# A helical minibinder against 3-isopropylmalate dehydratase small subunit 1

An arginine stood out at this site on 3-isopropylmalate dehydratase small subunit 1 from Deinococcus radiodurans. It projected from a target helix, offering a charged tip for salt bridges and a long aliphatic stem for nonpolar contact. The starting design, a 64-residue minibinder, met the site with two helices and the loop between them. All structures and outcomes here were computed rather than measured, with binding predicted from a model's assessment of the interface.

Target sequence: MPRIWKFGDSVNTDDILPGKFAPFMAGEDVFQTFAFHYVRPEFAAQVQPGDVLIGGRNWGLGSSREYAPQALKKLHIGGIVAPSFARIHYRNLLNLGIPAFEYDLTELLEDGDEVTLDAQTGLLTYADGTVQLPPPPEFLREALKEGSILEFFKKHGRFPGEEPGAEASTETASAAE

Starting binder: PKPYEDMTPDEREDEEERRLLDRILDRLAERYRRNGYVLTPEDQRRLNAAFNQLRRRILRRRRR

This is the structural model for those sequences.
């Protein structure tokens, strides 16, 4: 059963993944095991796929580097819920297809609480009922398995949310030289 | 991160593609919040047009 990992305000990108554990330092296959190394050292060893992170204001302050959200992607978290996100970090979450919801759950839920989060609809179910979070944009559903939007493009020849075949029509017209 | 002037031509093109995508996503996130977490038909048209520009840039690079 997925559970809540509760953090405070201003969780920054170094809290999520310290720079010395970046993939090029710690290894591309293992850097995610250092997620929250200093602020929640038990996290990487105990987190289960689908677990939900909640935080306070300004989630993801700090560096624009993508390896902090990449570490969370590799751990298969179910989503991140916070009343606000740093703009650059939020954009990186969107690019990686990591579910992110602007909502304050810190007065409703506690660390370790069991939840079910439907990332497609934003419906969160907990012991005492349900909460409707703001749903993610529909196109992110297609990107979740490919690592990034540009990697999705390289594999499929289209962007997430485009109808199959749209790229062929445009490409054919451009190639008529 | 390497300064732009020290990048190879391929690295510069990778960076330009990333910067264009970053701008697309920044504008999308802003409008999504302002519109109550929905993409309006106008937002979808803007996204499609921006993706078309990015696609054209990527495909022109591939043909070089």

## The first helix and the proline-rich loop

The first trial, Leu21Val + Tyr32Met on the binder's first helix, gave a large predicted loss against the starting design. Leu21 had rested against target Ile149 and Leu150, while Tyr32 had lain along target Pro136 and Pro137 and hydrogen-bonded to the backbone of Pro135. The variant could not be placed reliably, so its contacts were unknown. Valine has less reach than leucine, and methionine lacks tyrosine's ring and hydroxyl, so either replacement could have been responsible.

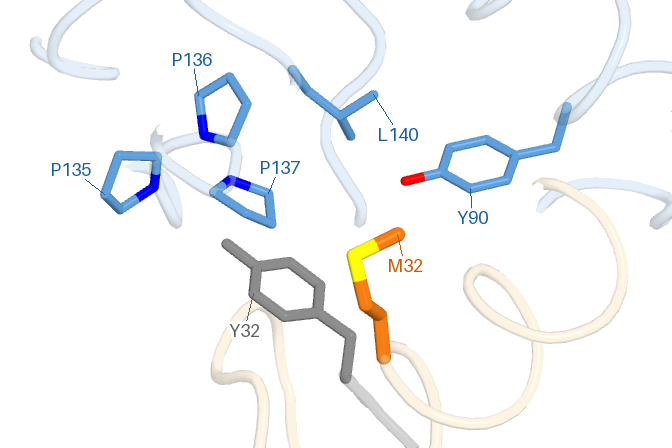
Binder Tyr32Met, with the old side chain in gray, the new in orange, and target Tyr90, Pro135, Pro136, Pro137 and Leu140 in blue. These views use one predicted model apiece and draw its polar contacts as dashes; the description keeps to bonds found in a majority of the models.

Asp26Trp, on the same helix, was predicted to bind more weakly. The aspartate had formed salt bridges with target Arg87 and Arg91, and no dependable binding geometry emerged with tryptophan. A bulky neutral ring probably suited this basic patch less well than a small carboxylate.

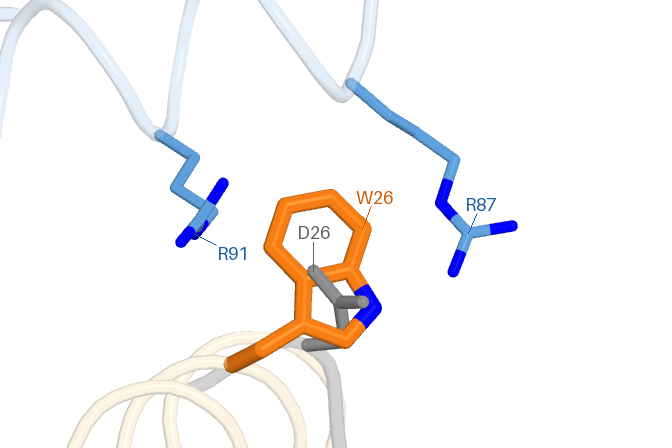
Binder Asp26Trp beside target Arg87 and Arg91.

Tyr32Val alone made a much poorer predicted binder. Its position on the target was uncertain, but a short, branched side chain could hardly have covered the target's prolines, and it had no hydroxyl to offer their backbone. The result also suggested that losing Tyr32 could have accounted for much of the first trial's outcome.

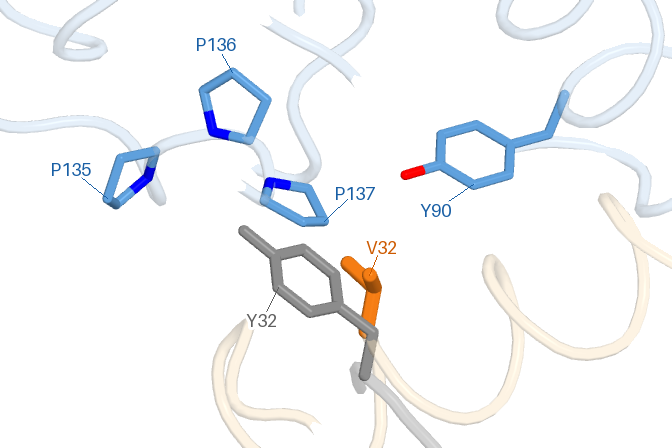
Binder Tyr32Val with target Tyr90 and Pro135 to Pro137.

Arg33Tyr + Ile58Val, one replacement in each helix, was predicted to diminish binding sharply, leaving the starting design as the current lead. Arg33 had leaned on target Tyr90 and formed a salt bridge with Glu102, and Ile58 had touched target Phe153. The new complex was too uncertain to interpret. Loss of the charge pair was a plausible cause, though the shorter side chain at binder position 58 may have contributed.

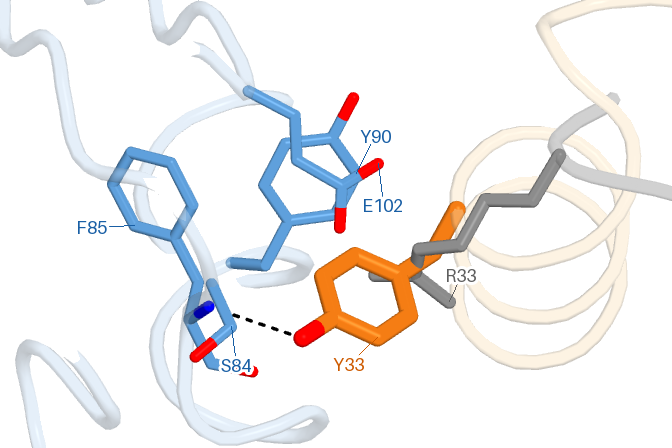
Binder Arg33Tyr among target Ser84, Phe85, Tyr90 and Glu102.

## Around the central arginine and the nonpolar patch

Asp22Tyr + Phe51Trp was predicted to bind more tightly and became the current lead. On the first helix, Asp22 had formed a salt bridge with target Arg91. Tyrosine gave that up but stayed against the arginine and hydrogen-bonded to target Glu66, which lost its salt bridge to binder Arg18. On the second helix, Trp51 kept the phenylalanine's contacts with target Phe159 and Glu162 and also reached Ile149. The larger side chains seemed to repay the lost charge pairs, although neither could be credited alone.

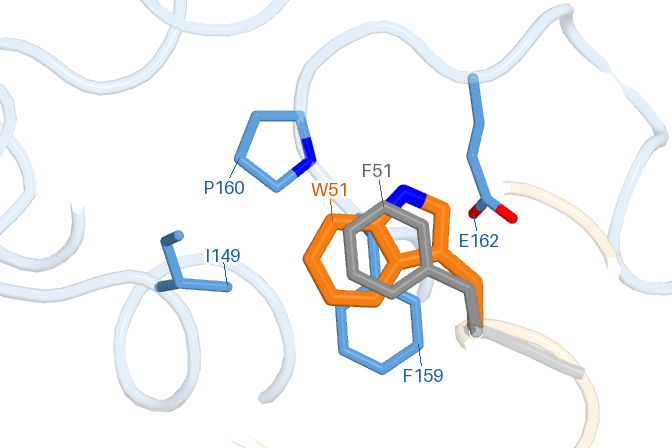
Binder Phe51Trp with target Ile149, Phe159, Pro160 and Glu162.

Ala29Leu + Asn48Lys brought a predicted gain, and both replacements were carried forward. Ala29, on the first helix, had reached only target Tyr90, whereas leucine also met Arg91, Leu94 and Pro137. Position 48, on the second helix, made no lasting target contact with either side chain. Elsewhere, binder Leu25 picked up target Phe139, and binder Trp51 lost target Ile149. Leucine filling the space between the target's helix and its proline-rich loop was the likelier explanation, but it was never tested separately.

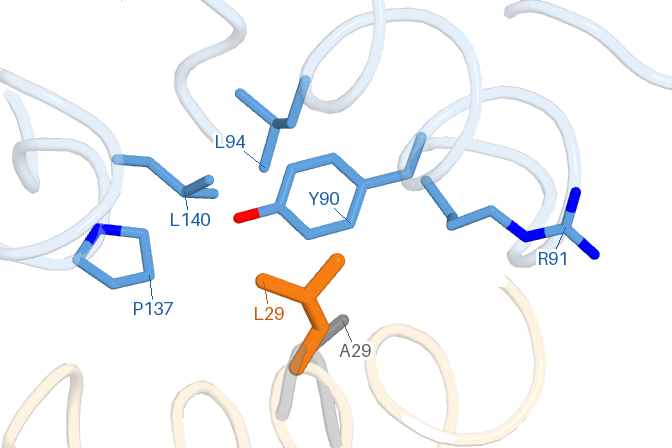
Binder Ala29Leu among target Tyr90, Arg91, Leu94, Pro137 and Leu140.

With Tyr22Gln + Arg33Leu, predicted binding was far weaker than for the current lead. The pair removed the ring that lay against target Arg91 and the positive charge that paired with target Glu102, and the binder had no trustworthy placement. Both variants lacking Arg33 had now fared very poorly, which pointed to a need for its salt bridge, although each carried a second replacement.

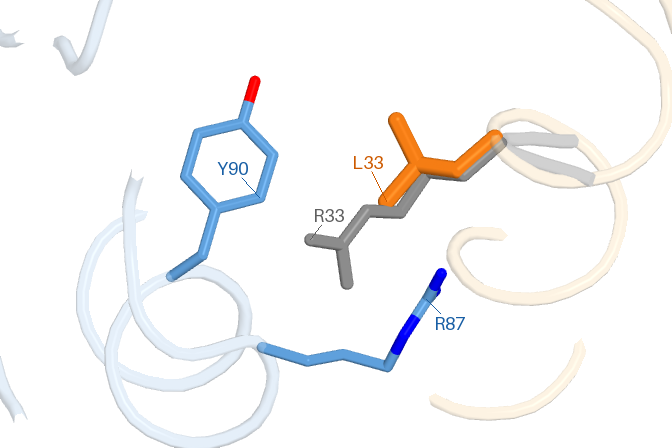
Binder Arg33Leu near target Arg87 and Tyr90, with the old binder superimposed on the new pose.

## Helix positions outside the contact surface

Ala50Gly, in the second helix, was predicted to boost binding slightly and joined the current lead. Neither residue engaged the target consistently, and the only contact change was that binder Pro1 left target Arg65. The contacts did not explain this small gain.

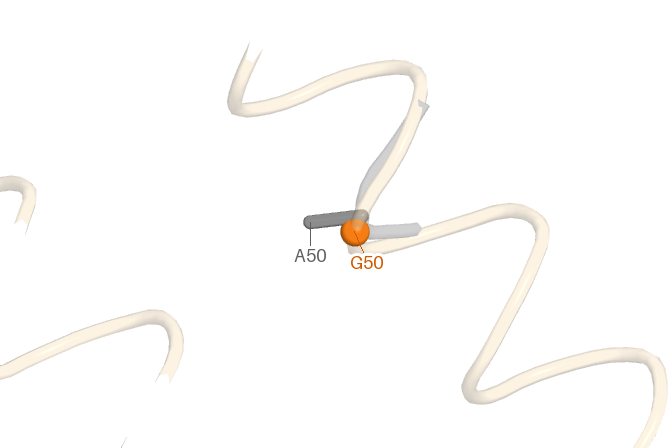
Binder Ala50Gly, with no target residue near enough to draw.

Arg27Trp, in the first helix, produced a predicted loss and was dropped. Neither side chain held a target contact, so the effect was presumably indirect. Binder Tyr22, Asp26 and Leu29 lost close packing with target Glu66, Arg91 and Pro137, respectively. New contacts from binder Leu25, Tyr32 and Tyr37 apparently did not compensate.

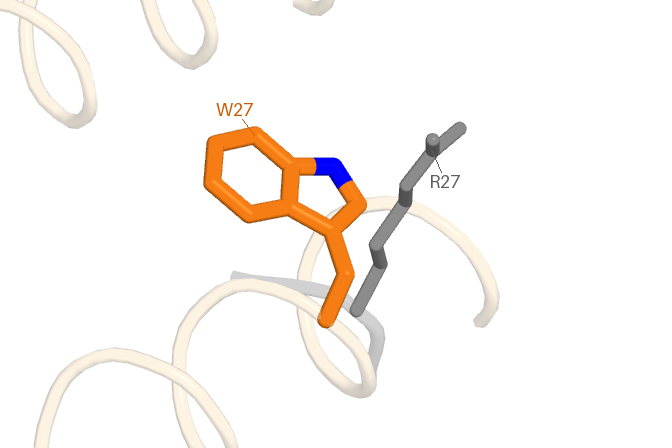
Binder Arg27Trp, with no target residue within drawing range.

## The basic patch and the second helix

Tyr22Asp + Asp26Tyr, which swapped side chains a turn apart on the first helix, made a poorer predicted binder. The restored Asp22 regained its salt bridge with target Arg91 and hydrogen-bonded to Asn95, but the bond to Glu66 was gone. Tyr26 lay against target Arg87, where the aspartate had paired with Arg91. Binder Leu25 and Leu29 also lost contact with Arg91. The site therefore seemed sensitive to where the ring and the carboxylate sat, even with overall composition unchanged.

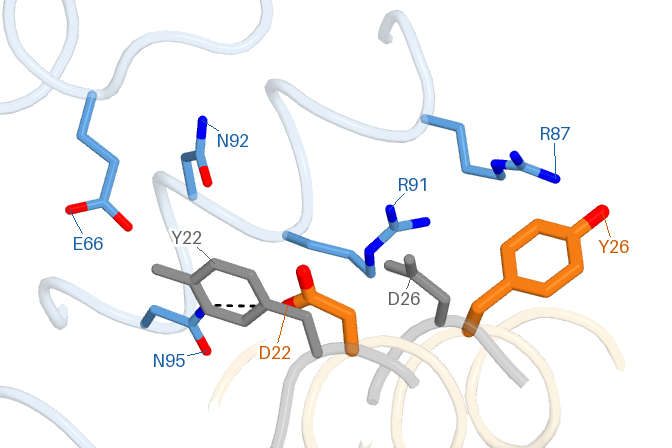
Binder Tyr22Asp + Asp26Tyr with target Glu66, Arg87, Arg91, Asn92 and Asn95.

Ile58His, late in the second helix, was predicted to bind more weakly. Histidine still touched target Phe153, but a polar ring was probably a less suitable partner for it than isoleucine. Contacts shifted elsewhere too: binder Glu30 gained a salt bridge with target Arg87, while binder Leu29 lost target Pro137 and binder Tyr32 lost a hydrogen bond to the backbone of target Pro136.

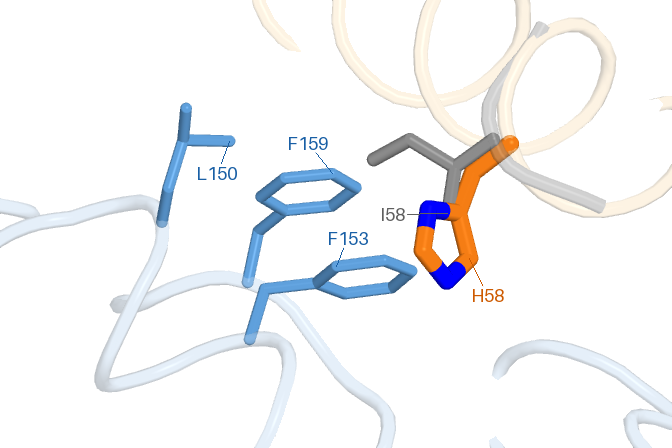
Binder Ile58His beside target Leu150, Phe153 and Phe159.

Gln53Met, in the same helix, left predicted binding about the same, and the current lead stayed. Neither side chain had a persistent partner on the target. Peripheral contacts appeared, from binder Pro1 to target Arg65 and Tyr67 and from binder Arg55 to target Thr170, without evident benefit.

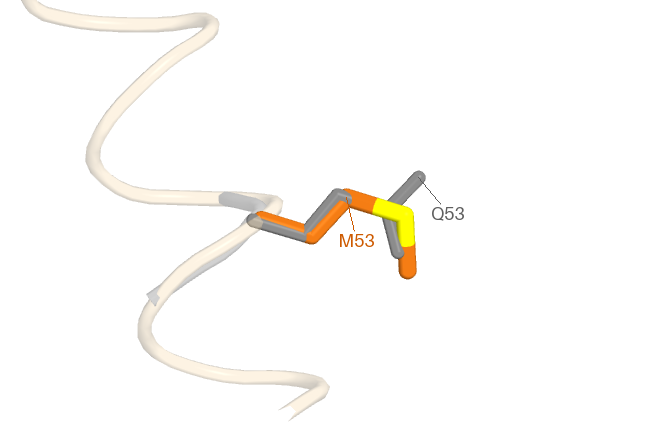
Binder Gln53Met, with no target residue close enough to show.

Arg27Trp + Gln53Ala was predicted to diminish binding and was not kept. Both positions lacked stable target contacts before and after. As with Arg27Trp alone, binder Tyr22 and Leu29 lost packing against target Glu66 and Pro137, respectively, and here binder Tyr32 also lost its bond to target Pro136. The resemblance suggested that the tryptophan was enough to explain the loss.

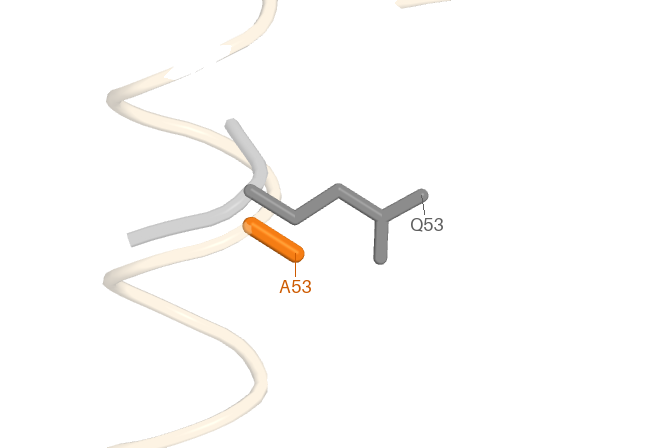
Binder Gln53Ala, with no target residue near enough to appear.

## The loop between the helices

For Asp14Glu + Tyr37Gly, predicted binding was weaker than for the current lead. Position 14, in the first helix, held no regular target contact in either form. Tyr37, in the loop, had hydrogen-bonded to target Glu102 and rested on Pro134, and glycine did neither. Binder Arg33 also lost its packing against Glu102, and binder Leu28 left target Phe139. Removing the tyrosine probably loosened this end of the interface, though the trial did not isolate it.

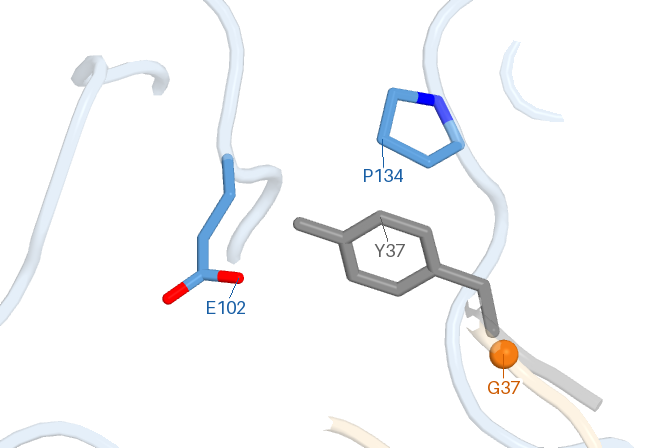
Binder Tyr37Gly with target Glu102 and Pro134.

## The interface as a whole

The best design overall carried Asp22Tyr + Ala29Leu + Asn48Lys + Ala50Gly + Phe51Trp. It was predicted to bind far more tightly than the starting design, and its interface was modelled with confidence.

Final binder: PKPYEDMTPDEREDEEERRLLYRILDRLLERYRRNGYVLTPEDQRRLKAGWNQLRRRILRRRRR

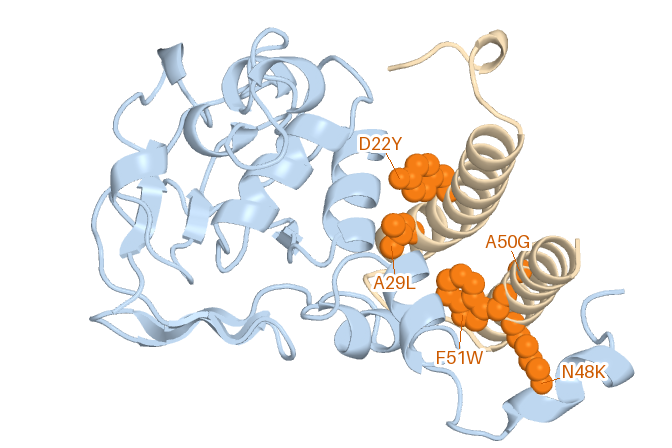
The final complex, with the target in pale blue, the binder in pale orange and side chains that differ from the start as orange spheres.

The predictions favored a first helix that surrounded target Arg91, with tyrosine at binder position 22 reaching target Glu66, aspartate at 26 supplying the countercharge, and leucines at 25 and 29 providing nonpolar contact. Binder position 32 called for tyrosine against the target's prolines, the strongest preference shown by a single replacement. Arginine at 33 and tyrosine at 37 appeared to suit target Glu102, though that evidence, like that for positions 22, 29 and 51, came from paired replacements.

Across target Phe139, Ile149, Leu150, Phe153 and Phe159, the favored binder surface was hydrophobic, built from leucines together with Trp51 and Ile58. The predictions argued against trimming Tyr32 or Tyr37, removing the charge at 33, putting an aromatic ring at 26 or histidine at 58, and placing tryptophan at 27, even though that position lay outside the contact surface.